The target is D-alanyl-D-alanine carboxypeptidase from Hyphomicrobiales.

Target sequence: MPNRSTRLLRFPKPISLMLSLVLSTCIASTQALANPKIVVDVRSGRVISHQDAFRKWYPASLTKLMTIYVTFKAIKSGKVAMDTPVVFSKKAADQPPSKLFLKPGSSMTLDAALKILMVKSANDVAVAVAETVGGSNDQFVAMMNAQAQQLGMRSSRFVNPHGLPGQGQYTTARDLAVLTLQLKRDFPEYQSYFSLEGVTTGAKEYPNFNMLIGRFDGADGMKTGFICASGFNQVSSATRNGRSVISVVLGSDSLGGRADDSAELLQAGLTAPANEGVPLASLAPYGPDQDQVVDISAQICNPKAAKVRSEGRDDAGRMVLHSPYVHEMTRPPQFTFAGVVPVVEPEKPAKGAKGQPASVPVPIPRPAAL

Starting binder sequence: MEETPKEKLVELLNIIEEKGAENVSDEILESAFHYYFEYIKPKGVKLSKKQQKAYDRLYEKLKKGEIDVDLD

Backbone model:
Amino acid sequence: MPNRSTRLLRFPKPISLMLSLVLSTCIASTQALANPKIVVDVRSGRVISHQDAFRKWYPASLTKLMTIYVTFKAIKSGKVAMDTPVVFSKKAADQPPSKLFLKPGSSMTLDAALKILMVKSANDVAVAVAETVGGSNDQFVAMMNAQAQQLGMRSSRFVNPHGLPGQGQYTTARDLAVLTLQLKRDFPEYQSYFSLEGVTTGAKEYPNFNMLIGRFDGADGMKTGFICASGFNQVSSATRNGRSVISVVLGSDSLGGRADDSAELLQAGLTAPANEGVPLASLAPYGPDQDQVVDISAQICNPKAAKVRSEGRDDAGRMVLHSPYVHEMTRPPQFTFAGVVPVVEPEKPAKGAKGQPASVPVPIPRPAAL
Amino acid sequence: MEETPKEKLVELLNIIEEKGAENVSDEILESAFHYYFEYIKPKGVKLSKKQQKAYDRLYEKLKKGEIDVDLD
Repeated sequence: MPNRSTRLLRFPKPISLMLSLVLSTCIASTQALANPKIVVDVRSGRVISHQDAFRKWYPASLTKLMTIYVTFKAIKSGKVAMDTPVVFSKKAADQPPSKLFLKPGSSMTLDAALKILMVKSANDVAVAVAETVGGSNDQFVAMMNAQAQQLGMRSSRFVNPHGLPGQGQYTTARDLAVLTLQLKRDFPEYQSYFSLEGVTTGAKEYPNFNMLIGRFDGADGMKTGFICASGFNQVSSATRNGRSVISVVLGSDSLGGRADDSAELLQAGLTAPANEGVPLASLAPYGPDQDQVVDISAQICNPKAAKVRSEGRDDAGRMVLHSPYVHEMTRPPQFTFAGVVPVVEPEKPAKGAKGQPASVPVPIPRPAAL
Repeated sequence: MEETPKEKLVELLNIIEEKGAENVSDEILESAFHYYFEYIKPKGVKLSKKQQKAYDRLYEKLKKGEIDVDLD
């Protein structure tokens, strides 16, 4: 009765299996890039899906979600108001792009500043808001980190109000979901800041970097971010039939890719059961050693990769997206007014000068509305 | 092979100058600005006079709004 063959155990299939396993391991190692993602139902606070949600990441301009949270809290407490003047210091004006390129002494209302902050992602505006609300940049950063502690963002640290690279600045997809959930719960009256199609200063129009606004059914926020070290990031939200979901995508490899990935996550979230996942606050940490911040700059900002990477625009200059859930806008974007009071050139002390006081800056006029 | 951030920026500036800033992808423009602001300017890395002028022309186009890129 030959119930077992010793020939199968003696020869070469273990070697072939081991060789295939080694090859698969090598291939997996060359493709082992983290791509943090999380989807949360807003009402229940339950996690619908997650991947790499505890990997430490550079936040880029997603930092500005904490900046606006702290600012909304200061407005609600009466420390500042929507009409509080935001005046640009030299420190604010000296920030790298994205920015408005305003001279020191230029001003706007806090309301205008927050609209520009969300839509244009202006780093000069972020510093100006931080100085206005916190008294200084450093004091505002302390407020951001205190707020992160209060919210239980256990793997987040901020060193500036805008997300440009800084030593010891990081977050996680899980922590950004916590922040975004609280933004929606604590400030329902301010949610329109996250869904603007664009802003205008009167002199210039700025479309929202979030390509889902007006192009994904129910899209109503939140913020995009990019630096070389982080890749392309997006925190998104959508609402359909009274149901809201949040998605976080960190480390997409292109502008179009972060929008496509976000659309897929939002659609999956909106069609999934709302009440089956674990509560976001109870999601246990997982994955590899979480002390090191992931840096993907070699992949993202490689000149050869940038040249080859498909970013495609159509003949009208619009980004071509590939998600079946993203549609073309049927009309031009609407631009919300965000008035700026620029510094004007000093009056010449020309012939016949009458010793008038220095000119008072005049706001750029609001564009005509229908 | 690892190019330095300076060598990467110089390669990007050469592409931009050859084709024109309006004729290159946003990703090429974004990478050039990011290498300059993340690795060149804050670390005091010196570009040649020719390379610095090429960058300065590109930056003036951004400031004037003649190009627009996602730098968020």

All complexes described here are computed models, and the binding outcomes drawn from them are predictions, not measurements.

With L71D, binding is expected to stay about level with the starting design, which remains the reference. In the binder's tail, Leu71 rests on target Pro97 and Ser98. Asp71 instead forms salt bridges with target Lys223 and Arg258 and takes over contacts with Phe209 and Thr224 from binder Asp72. One acid largely replaces another at this site, which may explain the lack of gain.

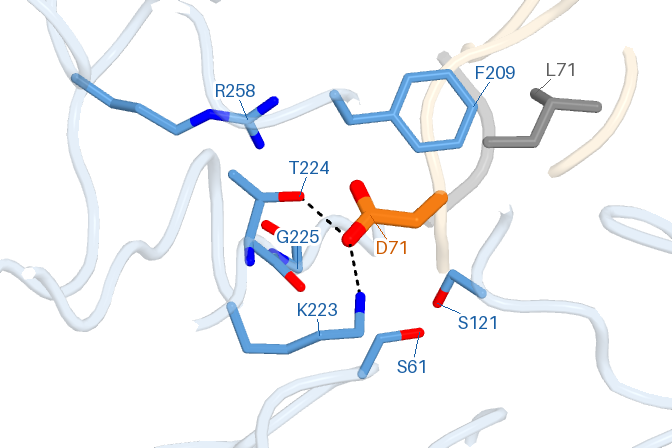
L71D, with the old side chain in gray, the new one in orange and target residues in blue, including Lys223, Thr224 and Arg258. Each close-up shows one of several predicted models, with close polar atoms joined by dashes; a bond that most other predictions lack is treated as absent in the text.

For the E3K mutant, we'd expect stronger binding than the reference's. Neither side chain at this loop position holds a steady contact with the target, although binder Asp68 gains a salt bridge to target Lys204. The benefit is presumably indirect, and E3K is carried forward.

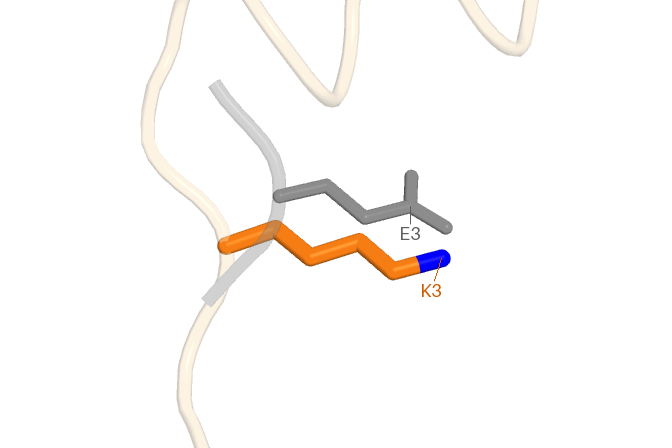
E3K, with no target residue near enough to be drawn.

Y39D is predicted to disfavor complex formation. Tyr39, in the binder's second helix, hydrogen-bonds to target Asp295 and Ser297, whereas Asp39 makes no lasting contact. Aspartate is probably too short to reach, and its charge may be unwelcome near target Asp295.

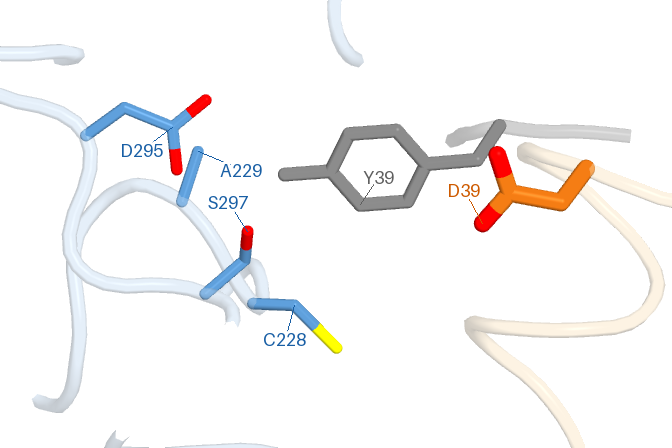
Y39D beside target Cys228, Ala229, Asp295 and Ser297.

The modelled consequence of Y35F is weakened binding. Phe35 still lies against target Cys301 from the binder's second helix, but lacks the hydrogen bond that Tyr35 makes to the backbone of target Ser297. An aromatic ring here may need that bond to be worth its bulk.

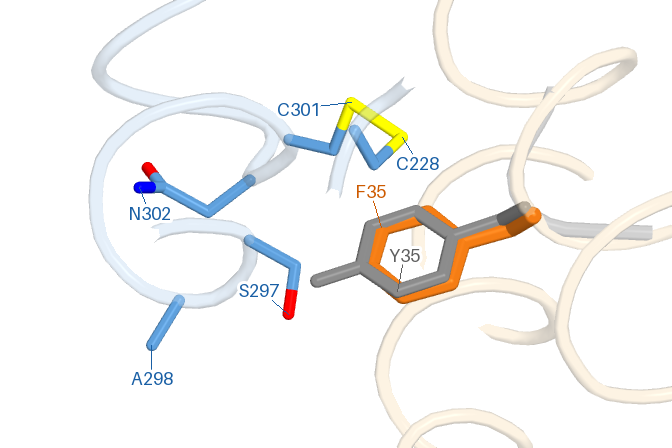
Y35F among target Cys228, Ser297, Cys301 and Asn302.

D68W greatly weakens predicted binding. The salt bridge from binder Asp68 to target Lys204 disappears, and tryptophan only grazes the lysine. This loop position appears to need its charge, with little surface on offer for a large ring.

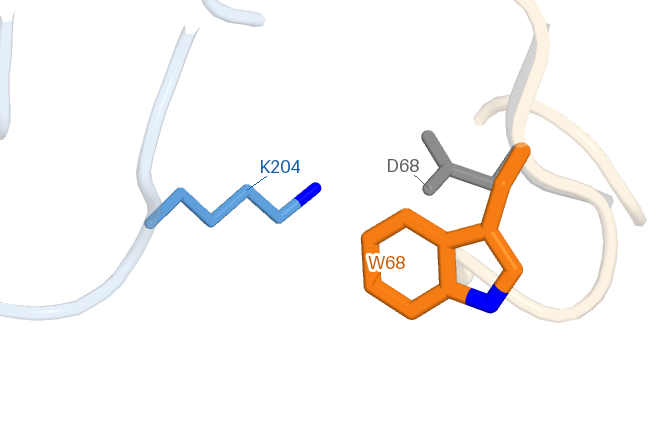
D68W next to target Lys204.

Following F37L, the binder is expected to hold the target less tightly. Phe37, in the binder's second helix, covers target Pro96 and Pro97, while leucine reaches only Pro96. Aromatic faces stack well on proline rings, and the smaller side chain probably leaves this patch underused.

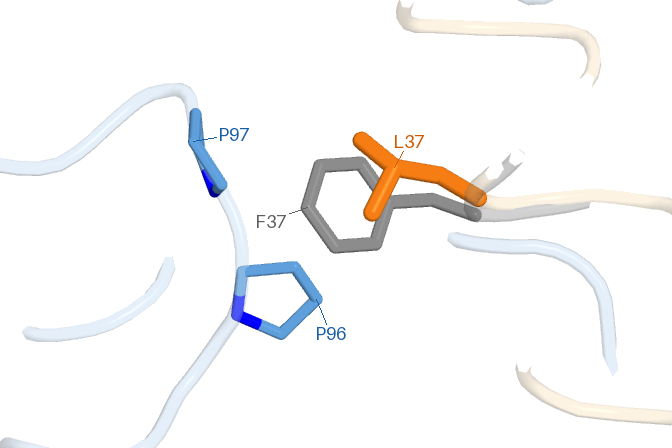
F37L with target Pro96 and Pro97.

Once E2F is introduced, binding is expected to decrease relative to the reference. Glu2, in the binder's N-terminal loop, only brushes target Ala298, and Phe2 finds no stable partner. So small a change in contacts does not explain the loss.

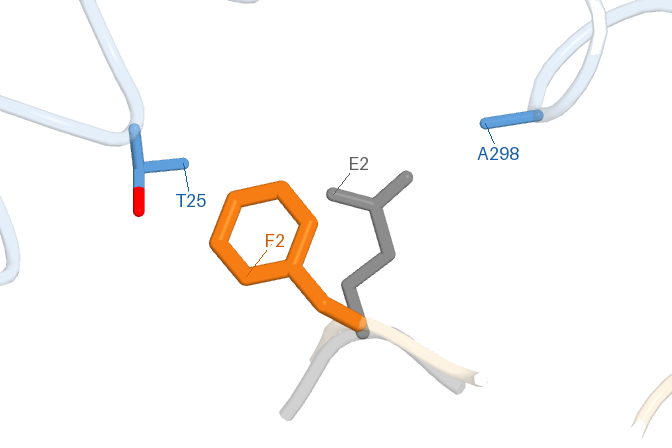
E2F with target Thr25 and Ala298.

For the D72A mutant, we'd expect weaker binding than the reference's. The binder's terminal Asp72 pairs with target Lys223 and Arg258 and hydrogen-bonds to Ser61, Thr224 and Gly225. Alanine keeps only the packing against target Phe209, and binder Ile28, Tyr35 and Tyr39 also lose contacts. The acidic side chain seems to anchor the tail in this basic, polar site.

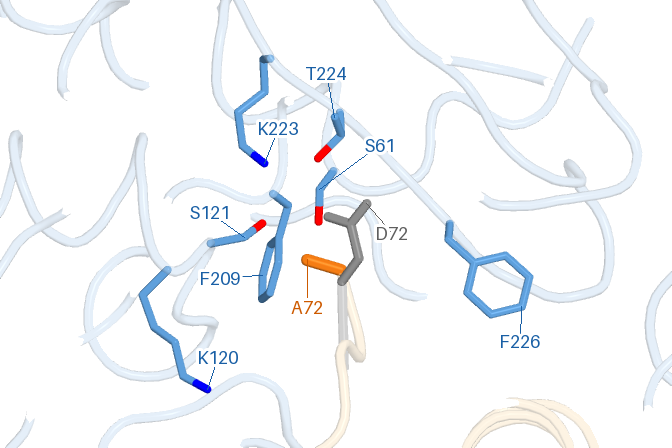
D72A among target Ser61, Phe209, Lys223 and Thr224.

K63E likely disfavors complex formation, according to the prediction. Lysine and glutamate at this position in the binder's third helix both lean on target Phe101, so the contacts leave the result unexplained. A preference for positive charge beside the aromatic ring is one possibility.

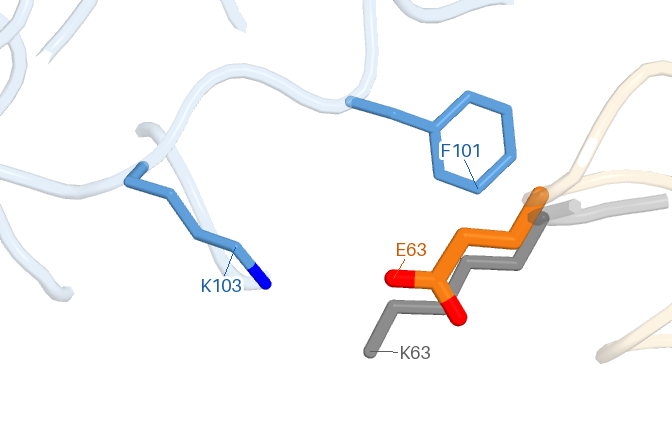
K63E near target Phe101 and Lys103.

The predicted consequence of K8N is greatly strengthened binding. In the binder's first helix, Lys8 touches target Asn302, while Asn8 meets both Asn302 and Pro303. Binder Tyr35 also gains a hydrogen bond to the backbone of target Asn302. The shorter, neutral side chain may seat this region better, even though binder Ile28 loses target Ala306 and binder Asp72 gives up its bonds to target Lys223 and Gly225. The reference becomes E3K/K8N.

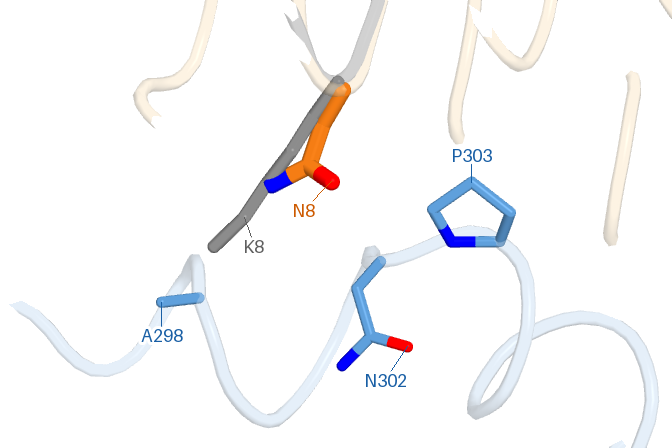
K8N beside target Ala298, Asn302 and Pro303.

Y59W has essentially no effect on computed binding. Either ring spans target Pro97 and Phe101 from the binder's third helix, but with tryptophan, binder Leu62 no longer touches Pro97. The extra bulk seems only to redistribute the packing, and Tyr59 stays.

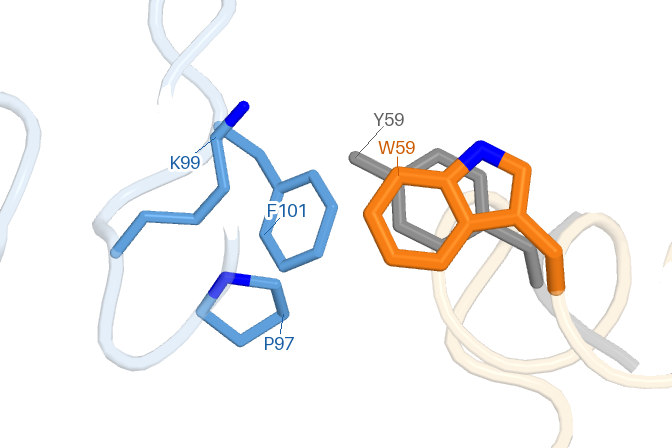
Y59W with target Pro97, Lys99 and Phe101.

Following Y35L, the binder is predicted to grip the target more tightly. Leucine gives up the tyrosine's hydrogen bonds to the backbone of target Ser297 and Asn302, but keeps Cys301 and picks up Cys228, which binder His34 releases. Since phenylalanine fares worse than tyrosine, albeit on an earlier reference, the gain probably reflects how a branched side chain fits the cysteines rather than removal of the hydroxyl. The reference becomes E3K/K8N/Y35L.

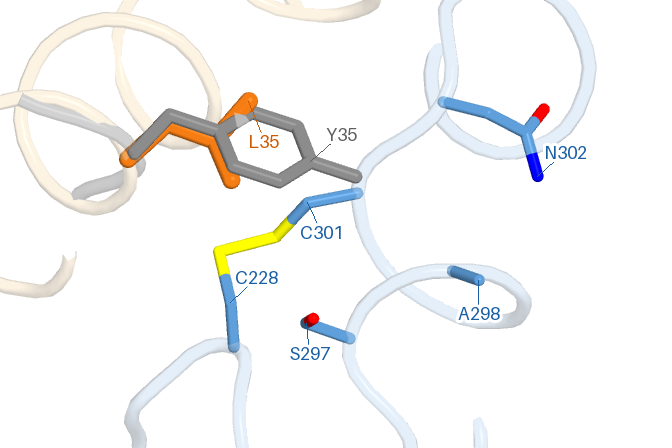
Y35L among target Cys228, Ser297, Cys301 and Asn302.

With D70W, binding is expected to remain level with the reference. Asp70 in the binder's tail sits against target Phe209, and tryptophan extends that contact to Pro207. The added packing brings no evident benefit, and the substitution is not kept.

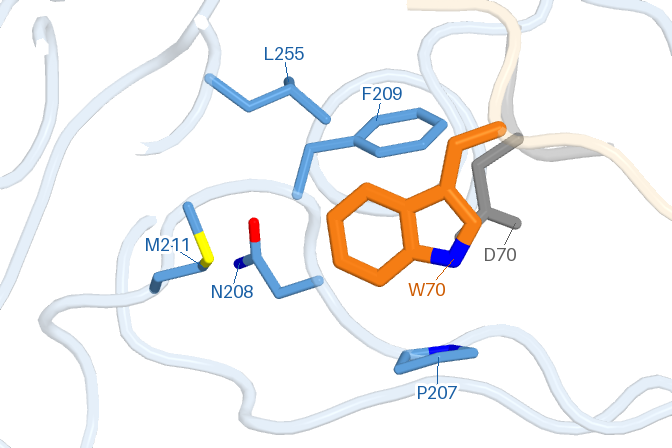
D70W near target Pro207, Phe209, Met211 and Leu255.

For E2F on the present reference, we'd expect binding to be about on par. Binder Glu2 now contacts target Ala298 and hydrogen-bonds to Gln299, and phenylalanine lies against both. Unlike in the earlier E2F mutant, the ring finds a surface, which may offset the lost bond. Glu2 is retained.

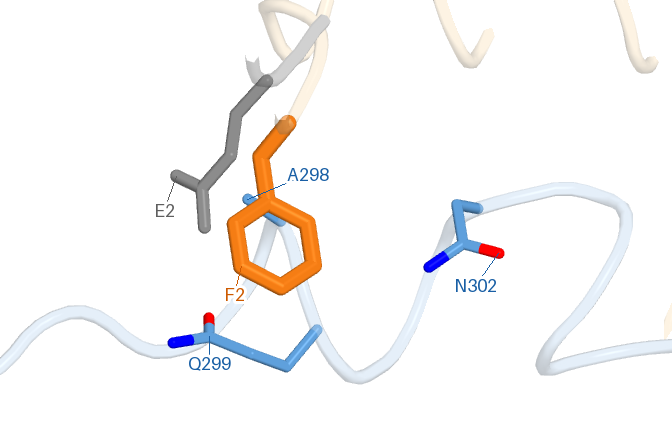
E2F beside target Ala298, Gln299 and Asn302.

E38L is predicted to disfavor complex formation. Glu38, in the binder's second helix, packs against target Pro165, Ile227 and Cys228 and hydrogen-bonds to the backbone of Cys228 and Ala229. Leucine keeps only Pro165 and Ile227. Binder His34 and Asp72 recover some earlier contacts, but these apparently cannot replace a carboxylate bound to the target backbone.

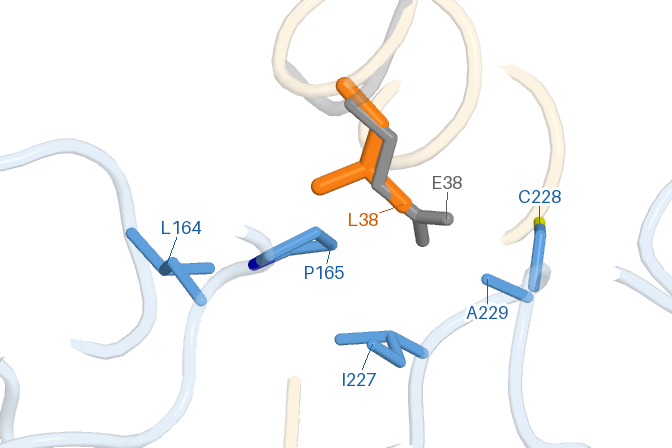
E38L among target Pro165, Ile227, Cys228 and Ala229.

Following E2Y, the binder is expected to bind about as tightly as the reference. Like phenylalanine, tyrosine trades the hydrogen bond to target Gln299 for packing along Ala298 and Gln299. The exchange again looks even, and the reference is unchanged.

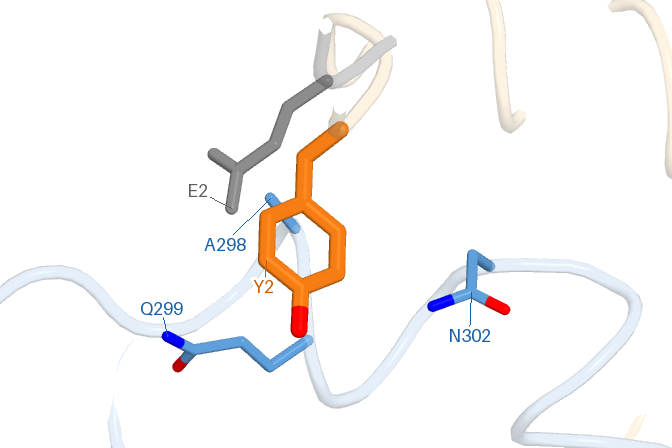
E2Y beside target Ala298, Gln299 and Asn302.

The best design overall is E3K/K8N/Y35L, which has a confidently modelled interface and is predicted to bind far more strongly than the start.

Final binder sequence: MEKTPKENLVELLNIIEEKGAENVSDEILESAFHLYFEYIKPKGVKLSKKQQKAYDRLYEKLKKGEIDVDLD

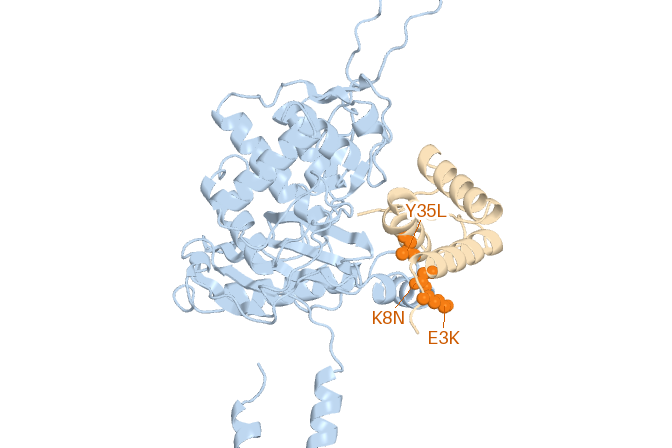
The whole final complex, with the target in pale blue, the binder in pale orange and the side chains that differ from the start as orange spheres.

Against this target, the predictions favor a binder that combines well-placed acids with closely fitted packing. In the tail, they favor Asp68 for target Lys204 and Asp72 for the site around target Thr224 and Arg258. The second helix carries much of the rest: Leu35 against the target's cysteines, Phe37 across target Pro96 and Pro97, Glu38 on the backbone of target Cys228 and Ala229, and Tyr39 reaching target Asp295 and Ser297. They also favor a compact, neutral Asn8 beside target Asn302, and lysine over glutamate at binder positions 3 and 63, though the reasons for those lysines are uncertain.

The substitutions to avoid, by these predictions, are those that strip the charge from binder positions 38, 68 or 72, replace the rings at 37 or 39 with smaller side chains, or put phenylalanine at 35. Added aromatic bulk at binder positions 2, 59 and 70 is at best neutral, so a broader contact alone is not expected to improve binding.